User: How can an antibody grip a surface that mixes an exposed tryptophan with polar and positively charged side chains? My target is a bacterial RelE/StbE-family mRNA interferase toxin.

Target: MIYSVKFTHQAEEDIVRLDKPIAQHVSNKIDWLSQSIEYITPFPFGDKYKGKYKLRVGDWRVIYSFEHTTQIITVYAVRHRSEVYKI

Starting Fv: VH: EVQLLESGGGLVQPGGSLRLSCAVSGITFSRNYFNWVRQAPGKGLEWIGIILPSGGAYYATWAKGRFTISRDNSKNTVYLQMNSLRAEDTAVYYCARDIPGREPIFDFDLWGQGTLVTVSS VL: DIQMTQSPSSVSASVGDRVTITCQSSPSNSDNLVSWYQQKPGKAPKLLIYETSNLQSGVPSRFSGSGSGTDFTLTISSLQPEDFATYYCGGEDQYRFGATFGGGTKVEIK

Predicted starting complex, target first:
Amino acid sequence: MIYSVKFTHQAEEDIVRLDKPIAQHVSNKIDWLSQSIEYITPFPFGDKYKGKYKLRVGDWRVIYSFEHTTQIITVYAVRHRSEVYKI
Amino acid sequence: EVQLLESGGGLVQPGGSLRLSCAVSGITFSRNYFNWVRQAPGKGLEWIGIILPSGGAYYATWAKGRFTISRDNSKNTVYLQMNSLRAEDTAVYYCARDIPGREPIFDFDLWGQGTLVTVSS
Amino acid sequence: DIQMTQSPSSVSASVGDRVTITCQSSPSNSDNLVSWYQQKPGKAPKLLIYETSNLQSGVPSRFSGSGSGTDFTLTISSLQPEDFATYYCGGEDQYRFGATFGGGTKVEIK
């Protein structure tokens, strides 16, 4: 099943700030995630982002959650790996 | 026993088309990602693309537009359609599986034996 | 362009020798998701090492991998006759959704 993807205002701002090639790579990996989330084990964050998961895109991380019952993925942020553990 | 078996290679003229097949046995076909990788004679490995269980596919930039990956779950088979072939497409073509269960990290733990495509007039 | 640079391109060695092959990642592969493959003439590649240092099932313990960031190595501690082959590093493309490979290292009999 393909999940619907929703973006928070912060996630949209994060993506707009990315260099074009990086933004395209992020978009492709989110598209892959929407088609694959039922078949994979997501990587959870630790206590800092409890209830959220990370998707690696090169040196960047997409912070997201999902709900199987509604089949929605929510993207909260896109951050460089060096800043992920500061939040 | 788990196997990936490519077929459909052969001699083709420049500008021609060819469809390769990868028959899959011994694993749950419908839940696996499959990749195509090629190797020109005497050269290194080159990734072509991946197909998802959903039928969605992603390609190397150079392959997009000329190469199309598809799958038939009823036949446990992955296909590579190659169009507008050129001499530089001469290679052995492999299908391969990424280790399943996570995002693709492209650790290809299972490979077919490959099928040779020769593009020559 | 090229994200993984292997060196040397070839090495001439004797049975029993220690062989080290390097793979330099540009940009950095900070998640340590580099794999190593062995390929013999006329055969498909065979996965040896995944995620930098994990030995694939059925691969002899004389093979090991290490590294982090930009520099990754495959080591064969005591070369055997069946180890004469070409070796490739590989992994996730850092710029695009896809895979990339090093150029290969041919290990030959001295």
């Amino acid at each position: 099943m393909i999940y619907s993807v929703k973006f928070t205002h912060q996630a949209e701002e994060d993506i707009v700030r990315l260099d074009k090639p990086i933004a395209q790579h992020v978009s492709n990996k989110i598209d892959w995630l929407s088609q694959s989330i039922e078949y994979i084990t997501p990587f959870p964050f630790g206590d800092k982002y409890k209830g959220k998961y990370k998707l690696r895109v090169g040196d960047w991380r997409v912070i997201y959650s999902f709900e199987h019952t509604t089949q929605i993925i929510t993207v909260y942020a896109v951050r460089h790996r060096s800043e992920v553990y500061k939040i | 026993e788990v196997q990936l078996l490519e077929s459909g290679g052969g001699l083709v003229q420049p500008g021609g088309s060819l469809r390769l097949s990868c028959a899959v046995s011994g694993i749950t076909f419908s839940r696996n990602y499959f990749n195509w990788v090629r190797q020109a004679p005497g050269k290194g490995l080159e990734w072509i693309g991946i197909i998802l269980p959903s039928g969605g596919a992603y390609y190397a930039t150079w392959a997009k537009g000329r190469f199309t990956i598809s799958r038939d779950n009823s036949k446990n088979t992955v296909y590579l359609q190659m169009n507008s072939l050129r001499a530089e497409d001469t290679a052995v073509y492999y299908c391969a599986r990424d280790i399943p269960g996570r995002e693709p990290i492209f650790d290809f733990d299972l490979w077919g034996q490959g099928t040779l495509v020769t593009v020559s007039s | 362009d090229i994200q993984m640079t292997q060196s040397p391109s070839s090495v001439s060695a004797s049975v029993g020798d220690r062989v080290t092959i390097t793979c330099q990642s540009s940009p950095s592969n900070s998640d340590n998701l580099v794999s190593w493959y062995q390929q013999k003439p006329g055969k498909a590649p065979k996965l040896l090492i995944y995620e930098t240092s994990n030995l694939q099932s059925g691969v002899p313990s004389r093979f090991s991998g290490s590294g982090s960031g930009t520099d990754f190595t495959l080591t064969i501690s005591s070369l055997q006759p069946e180890d004469f082959a070409t070796y490739y590093c590989g992994g996730e493309d850092q710029y695009r959704f896809g895979a990339t490979f090093g150029g290969g290292t041919k290990v030959e009999i001295k």

Model: It must cover the greasy ring while giving nearby polar groups partners to replace water. All structures and outcomes here are computed, with no experimental check. Numbering runs sequentially along each chain, not by an antibody scheme.

User: Heavy-chain Gly56 grazes target Gln35, and light-chain Leu33 grazes target Arg56. Will the target be bound less tightly after heavy-chain p.Gly56Thr + light-chain p.Leu33Phe?

Model: No, about equally tightly in the prediction, so the parent sequence stays. Threonine hydrogen-bonds to Gln35 and phenylalanine rests against Arg56, but heavy-chain Tyr58 loses contacts with target Trp32 and Gln35, perhaps cancelling the gains.

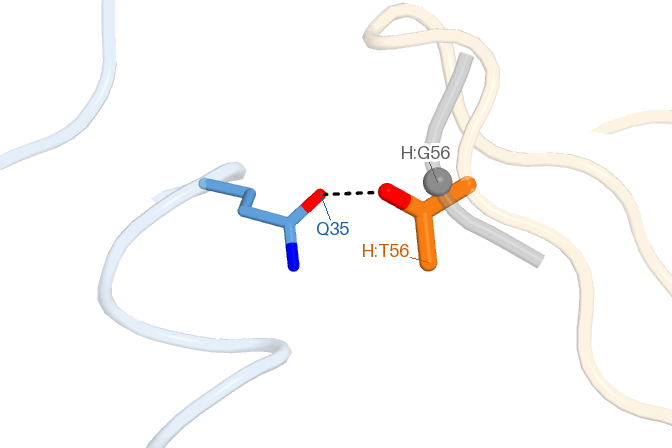
Heavy-chain p.Gly56Thr beside target Gln35, with the old side chain gray, the new orange and the target blue. Here and below, any dashes link polar atoms that lie close in one sampled model; the text goes by what most predictions agree on, which may be fewer bonds.

User: Heavy-chain Tyr58 hydrogen-bonds to target Asp31, Gln35 and the Trp32 backbone; light-chain Asp31 pairs with target Arg56, Arg61 and Arg81. What's the binding outcome of heavy-chain p.Tyr58Asp + light-chain p.Asp31Glu?

Model: A large predicted reduction, with no reliable pose. Replacing a ring with an acid near target Asp31 may cost packing and add repulsion.

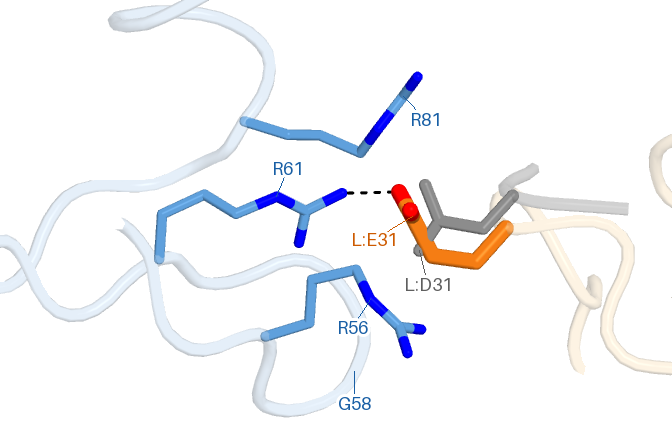
Light-chain p.Asp31Glu with target Arg56, Arg61 and Arg81.

User: Heavy-chain Ser54 hydrogen-bonds to target Gln35, and heavy-chain Gly101 bonds backbone to backbone with target Thr41. Does heavy-chain p.Ser54His + p.Gly101Val strengthen the hold?

Model: No, predicted binding gets weaker. The pose is uncertain, but branched valine may crowd that close backbone approach.

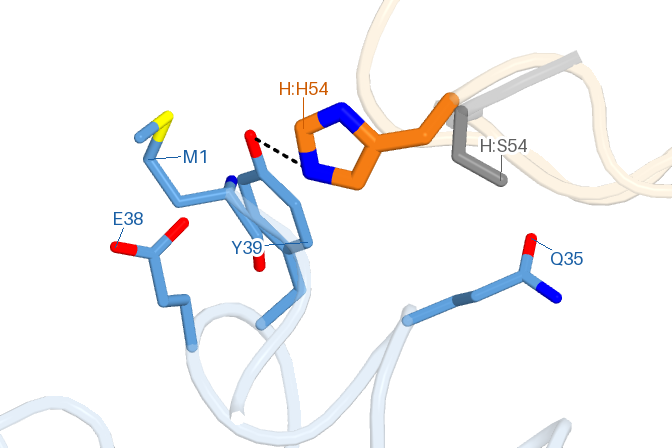
Heavy-chain p.Ser54His near target Gln35, Glu38 and Tyr39.

User: Heavy-chain Gly56 skims target Gln35, while the light-chain Tyr95 backbone hydrogen-bonds to target His25. Rate heavy-chain p.Gly56Leu + light-chain p.Tyr95Gly as positive, negative, or null for affinity.

Model: Negative, most likely, by a wide predicted margin. No dependable pose emerges; glycine might make the light-chain loop too flexible.

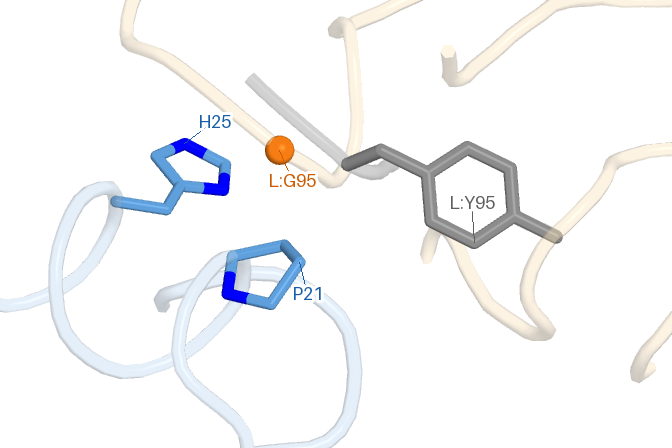
Light-chain p.Tyr95Gly near target Pro21 and His25.

User: Heavy-chain Tyr33 brushes target Trp32, Ser36 and Ile40, heavy-chain Arg102 lies against target Phe43, and light-chain Leu33 grazes target Arg56. Would heavy-chain p.Tyr33Phe + p.Arg102Glu + light-chain p.Leu33Tyr outcompete the parent sequence?

Model: No, it is predicted to lose badly. Without a trustworthy pose, contacts cannot explain why.

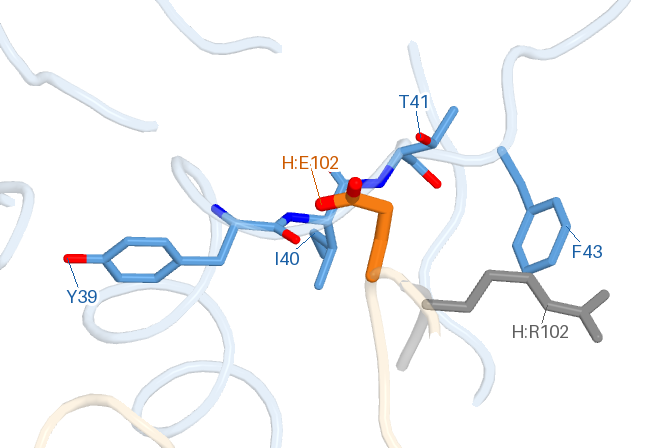
Heavy-chain p.Arg102Glu overlaid on the parent pose, near target Thr41 and Phe43.

User: Light-chain Ser30 touches target Arg81, and the backbones of light-chain Tyr95 and Arg96 bond to target His25. Will the target be bound less tightly after light-chain p.Ser30Asn + p.Tyr95Val + p.Arg96His?

Model: No, more tightly as modelled, and this becomes the parent sequence. Asparagine keeps Arg81 and adds a hydrogen bond to target Asp59. Valine retains the His25 bond, histidine loses it, and heavy-chain Glu103 loses its salt bridge to target Lys29. The Asp59 bond may help, though no edit is isolated.

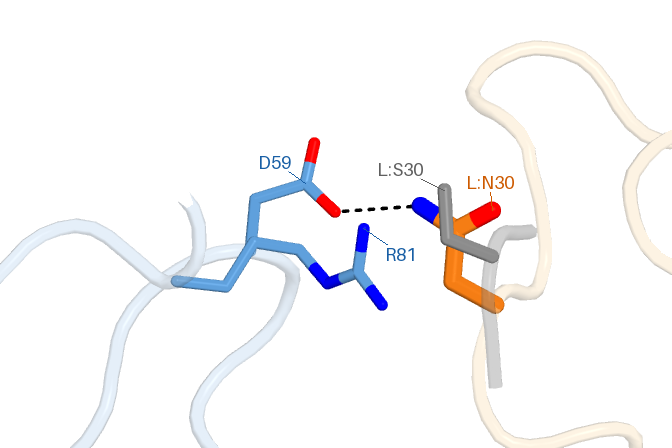
Light-chain p.Ser30Asn with target Asp59 and Arg81.

User: Heavy-chain Tyr58 and Glu103 both touch target Trp32; the glutamate also pairs with target Arg56, which light-chain Leu33 contacts. What's the binding outcome of heavy-chain p.Tyr58Val + p.Glu103Val + light-chain p.Leu33Phe?

Model: A steep computed reduction, with the pose unresolved. Valines presumably replace neither the ring's reach nor the acid's charge.

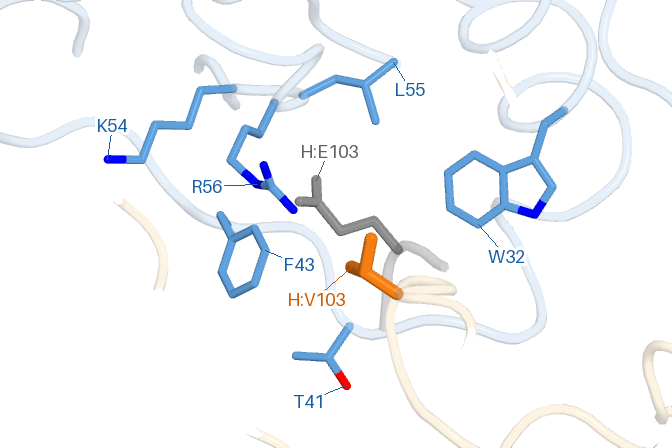
Heavy-chain p.Glu103Val near target Trp32, Leu55 and Arg56.

User: Heavy-chain Ser54 bonds to target Gln35, and heavy-chain Ile105 just reaches target Arg56. Does heavy-chain p.Ser54Arg + p.Ile105Pro strengthen the hold?

Model: Yes, it strengthens predicted binding, and both edits carry forward. Arginine meets target Ile2, while proline takes over from heavy-chain Pro104 against target Trp32. Heavy-chain Glu103 regains target Lys29, although light-chain Asp31 loses its Arg56 salt bridge. Proline may stiffen the loop in a useful shape.

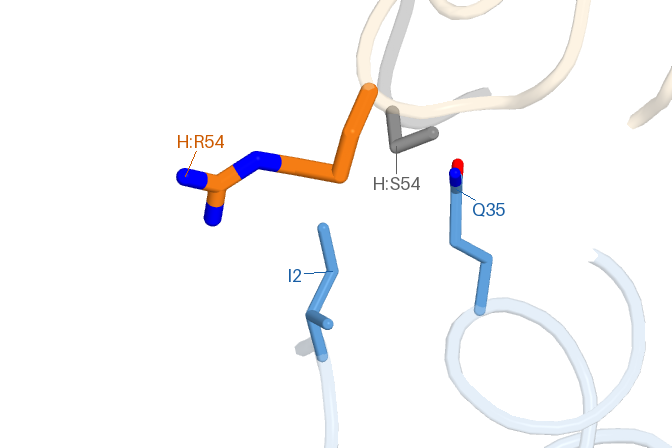
Heavy-chain p.Ser54Arg with target Ile2 and Gln35.

User: Heavy-chain Tyr58 now hydrogen-bonds to target Asp31, and light-chain Gln94 skims target His25 and Gly58. How do you rate heavy-chain p.Tyr58His + light-chain p.Gln94Leu for affinity?

Model: Positive, most likely; the predicted gain makes this the parent sequence. Histidine keeps the bond and nestles against target Asn28 and Asp31, while leucine stays peripheral. Heavy-chain Tyr33 switches its hydrogen bond from target Ser36 to Trp32. Histidine's smaller ring may fit more snugly, but either edit could contribute.

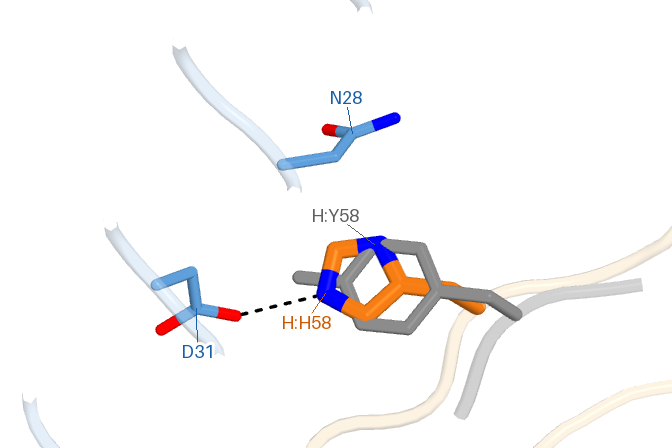
Heavy-chain p.Tyr58His with target Asn28 and Asp31.

User: Heavy-chain Arg31 rests on target Tyr39; light-chain Asp31 touches target Arg56 and pairs with Arg61. Would heavy-chain p.Arg31Asn + light-chain p.Asp31Tyr outcompete the parent sequence?

Model: No, it is expected to lose. The pose shifts, asparagine scarcely reaches Tyr39, and tyrosine bonds to the backbone of target Arg56 and Gly58. That apparently fails to repay losing the salt bridge and the bond to target Thr41.

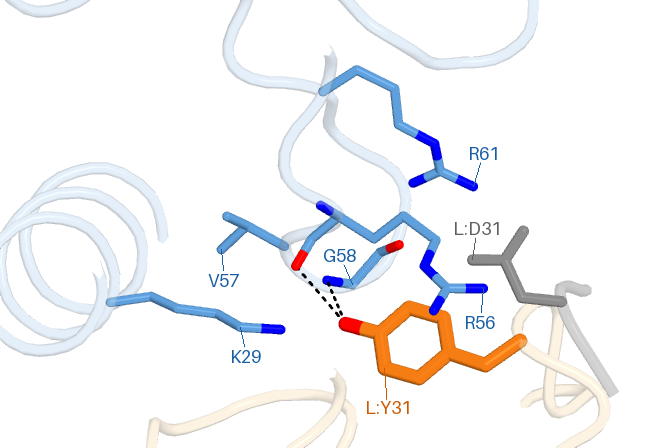
Light-chain p.Asp31Tyr with target Arg56, Gly58 and Arg61.

User: Heavy-chain Arg31, His58 and Gly101 engage target Tyr39, Asp31 and Thr41, respectively. Will the target be bound less tightly after heavy-chain p.Arg31Lys + p.His58Asp + p.Gly101Ser?

Model: Yes, far less tightly in the prediction. The antibody docks differently: aspartate bonds to target Trp32, while lysine and serine find no steady partner. Repulsion from target Asp31 is again plausible.

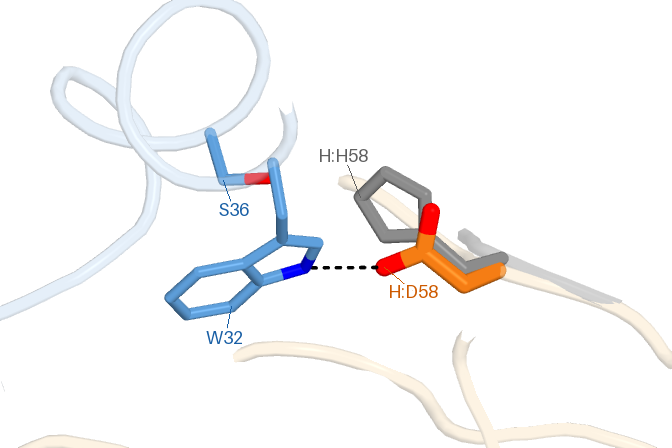
Heavy-chain p.His58Asp near target Trp32 and Ser36, with the parent overlaid on the new pose.

User: With heavy-chain Arg31 on target Tyr39 and heavy-chain Gly101 bonded to target Thr41, what's the binding outcome of heavy-chain p.Arg31Phe + p.Gly101Ile?

Model: A predicted reduction. Phenylalanine keeps the Tyr39 contact, but isoleucine loses the backbone bond, suggesting too little room for its side chain.

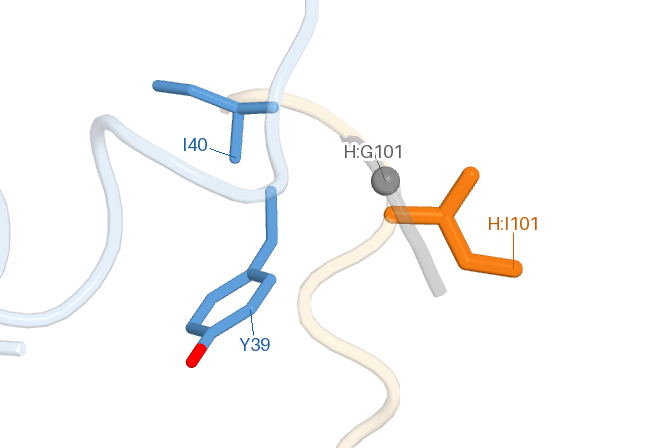
Heavy-chain p.Gly101Ile near target Tyr39 and Ile40.

User: Heavy-chain Arg31 contacts target Tyr39, and heavy-chain Arg54 contacts target Ile2 and Gln35. Does heavy-chain p.Arg31Ser + p.Arg54Met strengthen the hold?

Model: No, modelled binding stays roughly where it is, and the parent sequence stands. The contacts persist, including a backbone bond to Gln35, so neither arginine's charge seems essential.

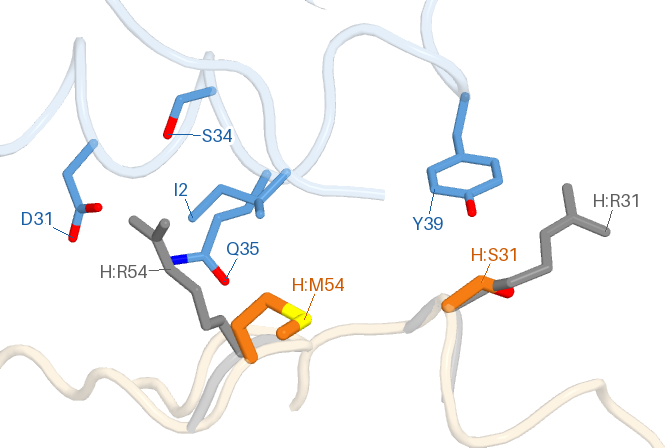
Heavy-chain p.Arg31Ser + p.Arg54Met with target Ile2, Gln35 and Tyr39.

User: Heavy-chain Gly101 bonds to target Thr41, light-chain Glu92 pairs with target Lys29, and light-chain Phe97 covers target Asn28, Lys29 and Trp32. Rate heavy-chain p.Gly101Ala + light-chain p.Glu92Asp + p.Phe97Leu for affinity.

Model: Strongly negative, the prediction suggests, with no credible pose. The shorter acid may fall short of Lys29, and leucine may cover Trp32 poorly.

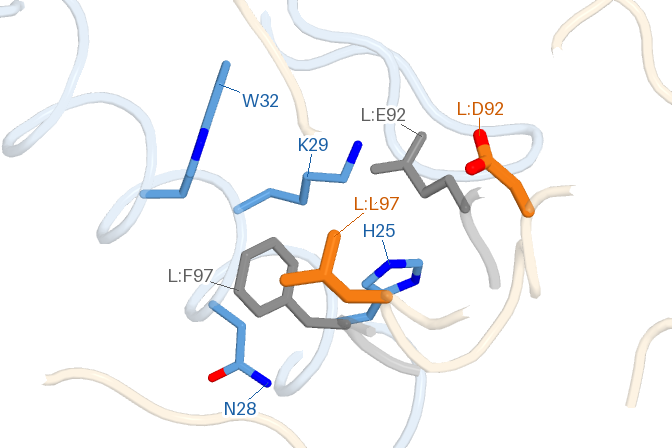
Light-chain p.Glu92Asp + p.Phe97Leu near target Asn28, Lys29 and Trp32.

User: Heavy-chain Pro53 leans on target Gln35; heavy-chain Ile99 has no steady target contact. Would heavy-chain p.Pro53Val + p.Ile99Asp outcompete the parent sequence?

Model: No, this variant is predicted to lose. Valine's backbone bonds to Gln35, but heavy-chain Gly101 releases target Thr41, perhaps because the nearby aspartate reshapes its loop.

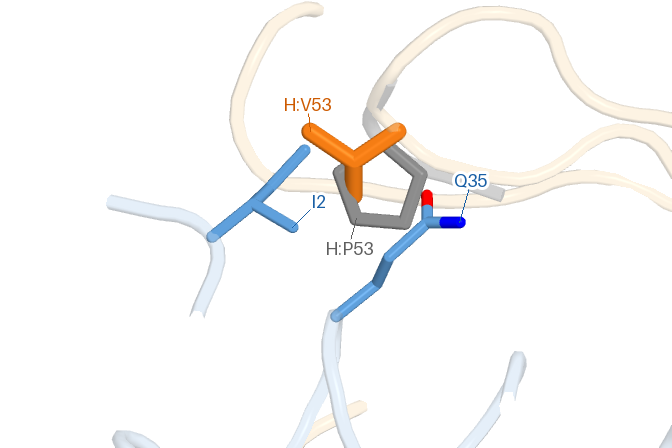
Heavy-chain p.Pro53Val with target Ile2 and Gln35.

User: Heavy-chain Leu52 sits against target Asp31, Trp32 and Gln35, and heavy-chain Pro53 also touches Gln35. Will the target be bound less tightly after heavy-chain p.Leu52Gln + p.Pro53Ser?

Model: Yes, much less tightly as computed. In a shifted pose, glutamine bonds to target Ser36 and the Trp32 backbone, while serine makes only glancing contact. New polar bonds seem a poor trade for snug nonpolar packing.

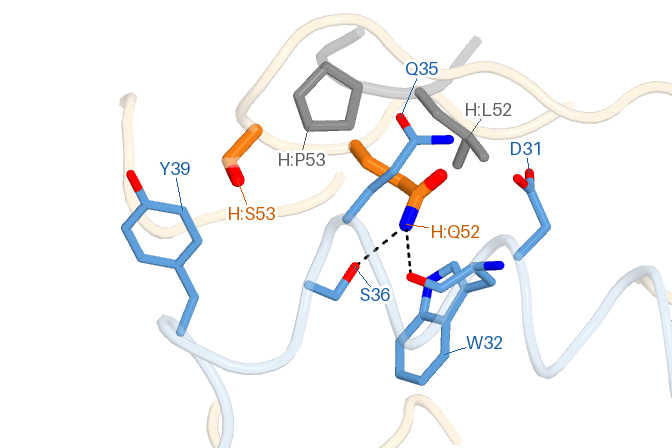
Heavy-chain p.Leu52Gln + p.Pro53Ser with target Trp32, Gln35 and Ser36.

User: Light-chain Asp31 touches target Arg56 and pairs with Arg61; light-chain Asp93 grazes target His25. What's the binding outcome of light-chain p.Asp31Ala + p.Asp93Tyr?

Model: A large predicted reduction. The pose changes, and both new residues merely brush the target. Removing two acids probably spoils the match to this basic surface.

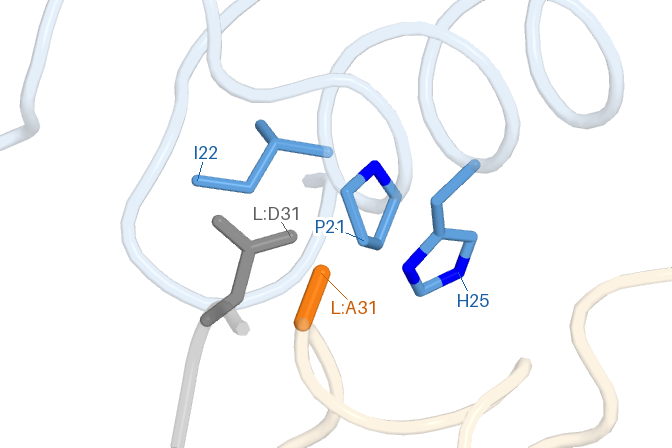
Light-chain p.Asp31Ala near target Pro21, Ile22 and His25, with the parent overlaid on the new pose.

User: Which design is best overall?

Model: The one carrying heavy-chain p.Ser54Arg + p.Tyr58His + p.Ile105Pro and light-chain p.Ser30Asn + p.Gln94Leu + p.Tyr95Val + p.Arg96His. Its interface is confidently modelled, and its predicted binding far exceeds the starting design's.

Final Fv: VH: EVQLLESGGGLVQPGGSLRLSCAVSGITFSRNYFNWVRQAPGKGLEWIGIILPRGGAHYATWAKGRFTISRDNSKNTVYLQMNSLRAEDTAVYYCARDIPGREPPFDFDLWGQGTLVTVSS VL: DIQMTQSPSSVSASVGDRVTITCQSSPSNNDNLVSWYQQKPGKAPKLLIYETSNLQSGVPSRFSGSGSGTDFTLTISSLQPEDFATYYCGGEDLVHFGATFGGGTKVEIK

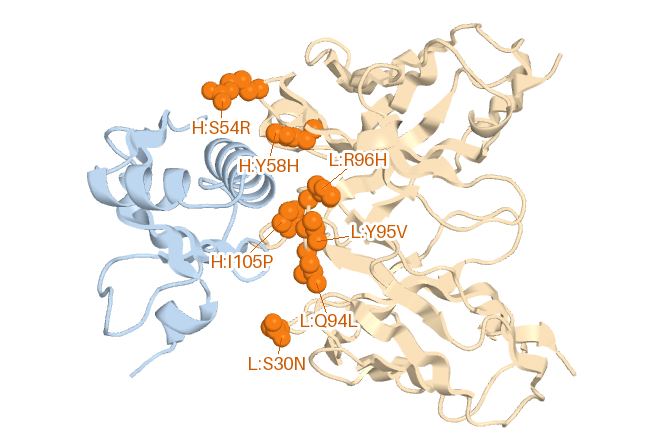
The final complex, with the target pale blue, the binder pale orange and changed side chains as orange spheres.

User: What does this target want from a binder?

Model: The predictions favor enclosing target Trp32 with nonpolar and aromatic side chains: heavy-chain Tyr33, Leu52 and Pro105, and light-chain Phe97. Alongside, they favor acids, with heavy-chain Glu103 and light-chain Asp31 and Glu92 meeting the patch of target Lys29, Arg56 and Arg61. Target Asp31 and Asp59 suit hydrogen-bond donors, here heavy-chain His58 and light-chain Asn30, and tiny heavy-chain Gly101 lets the backbone reach target Thr41. Heavy-chain positions 31 and 54 look more tolerant.

They disfavor removing those acids, placing an acid at heavy-chain 58, enlarging heavy-chain Gly101, or making heavy-chain 52 and 53 polar. Because every variant combines edits, each preference remains an inference.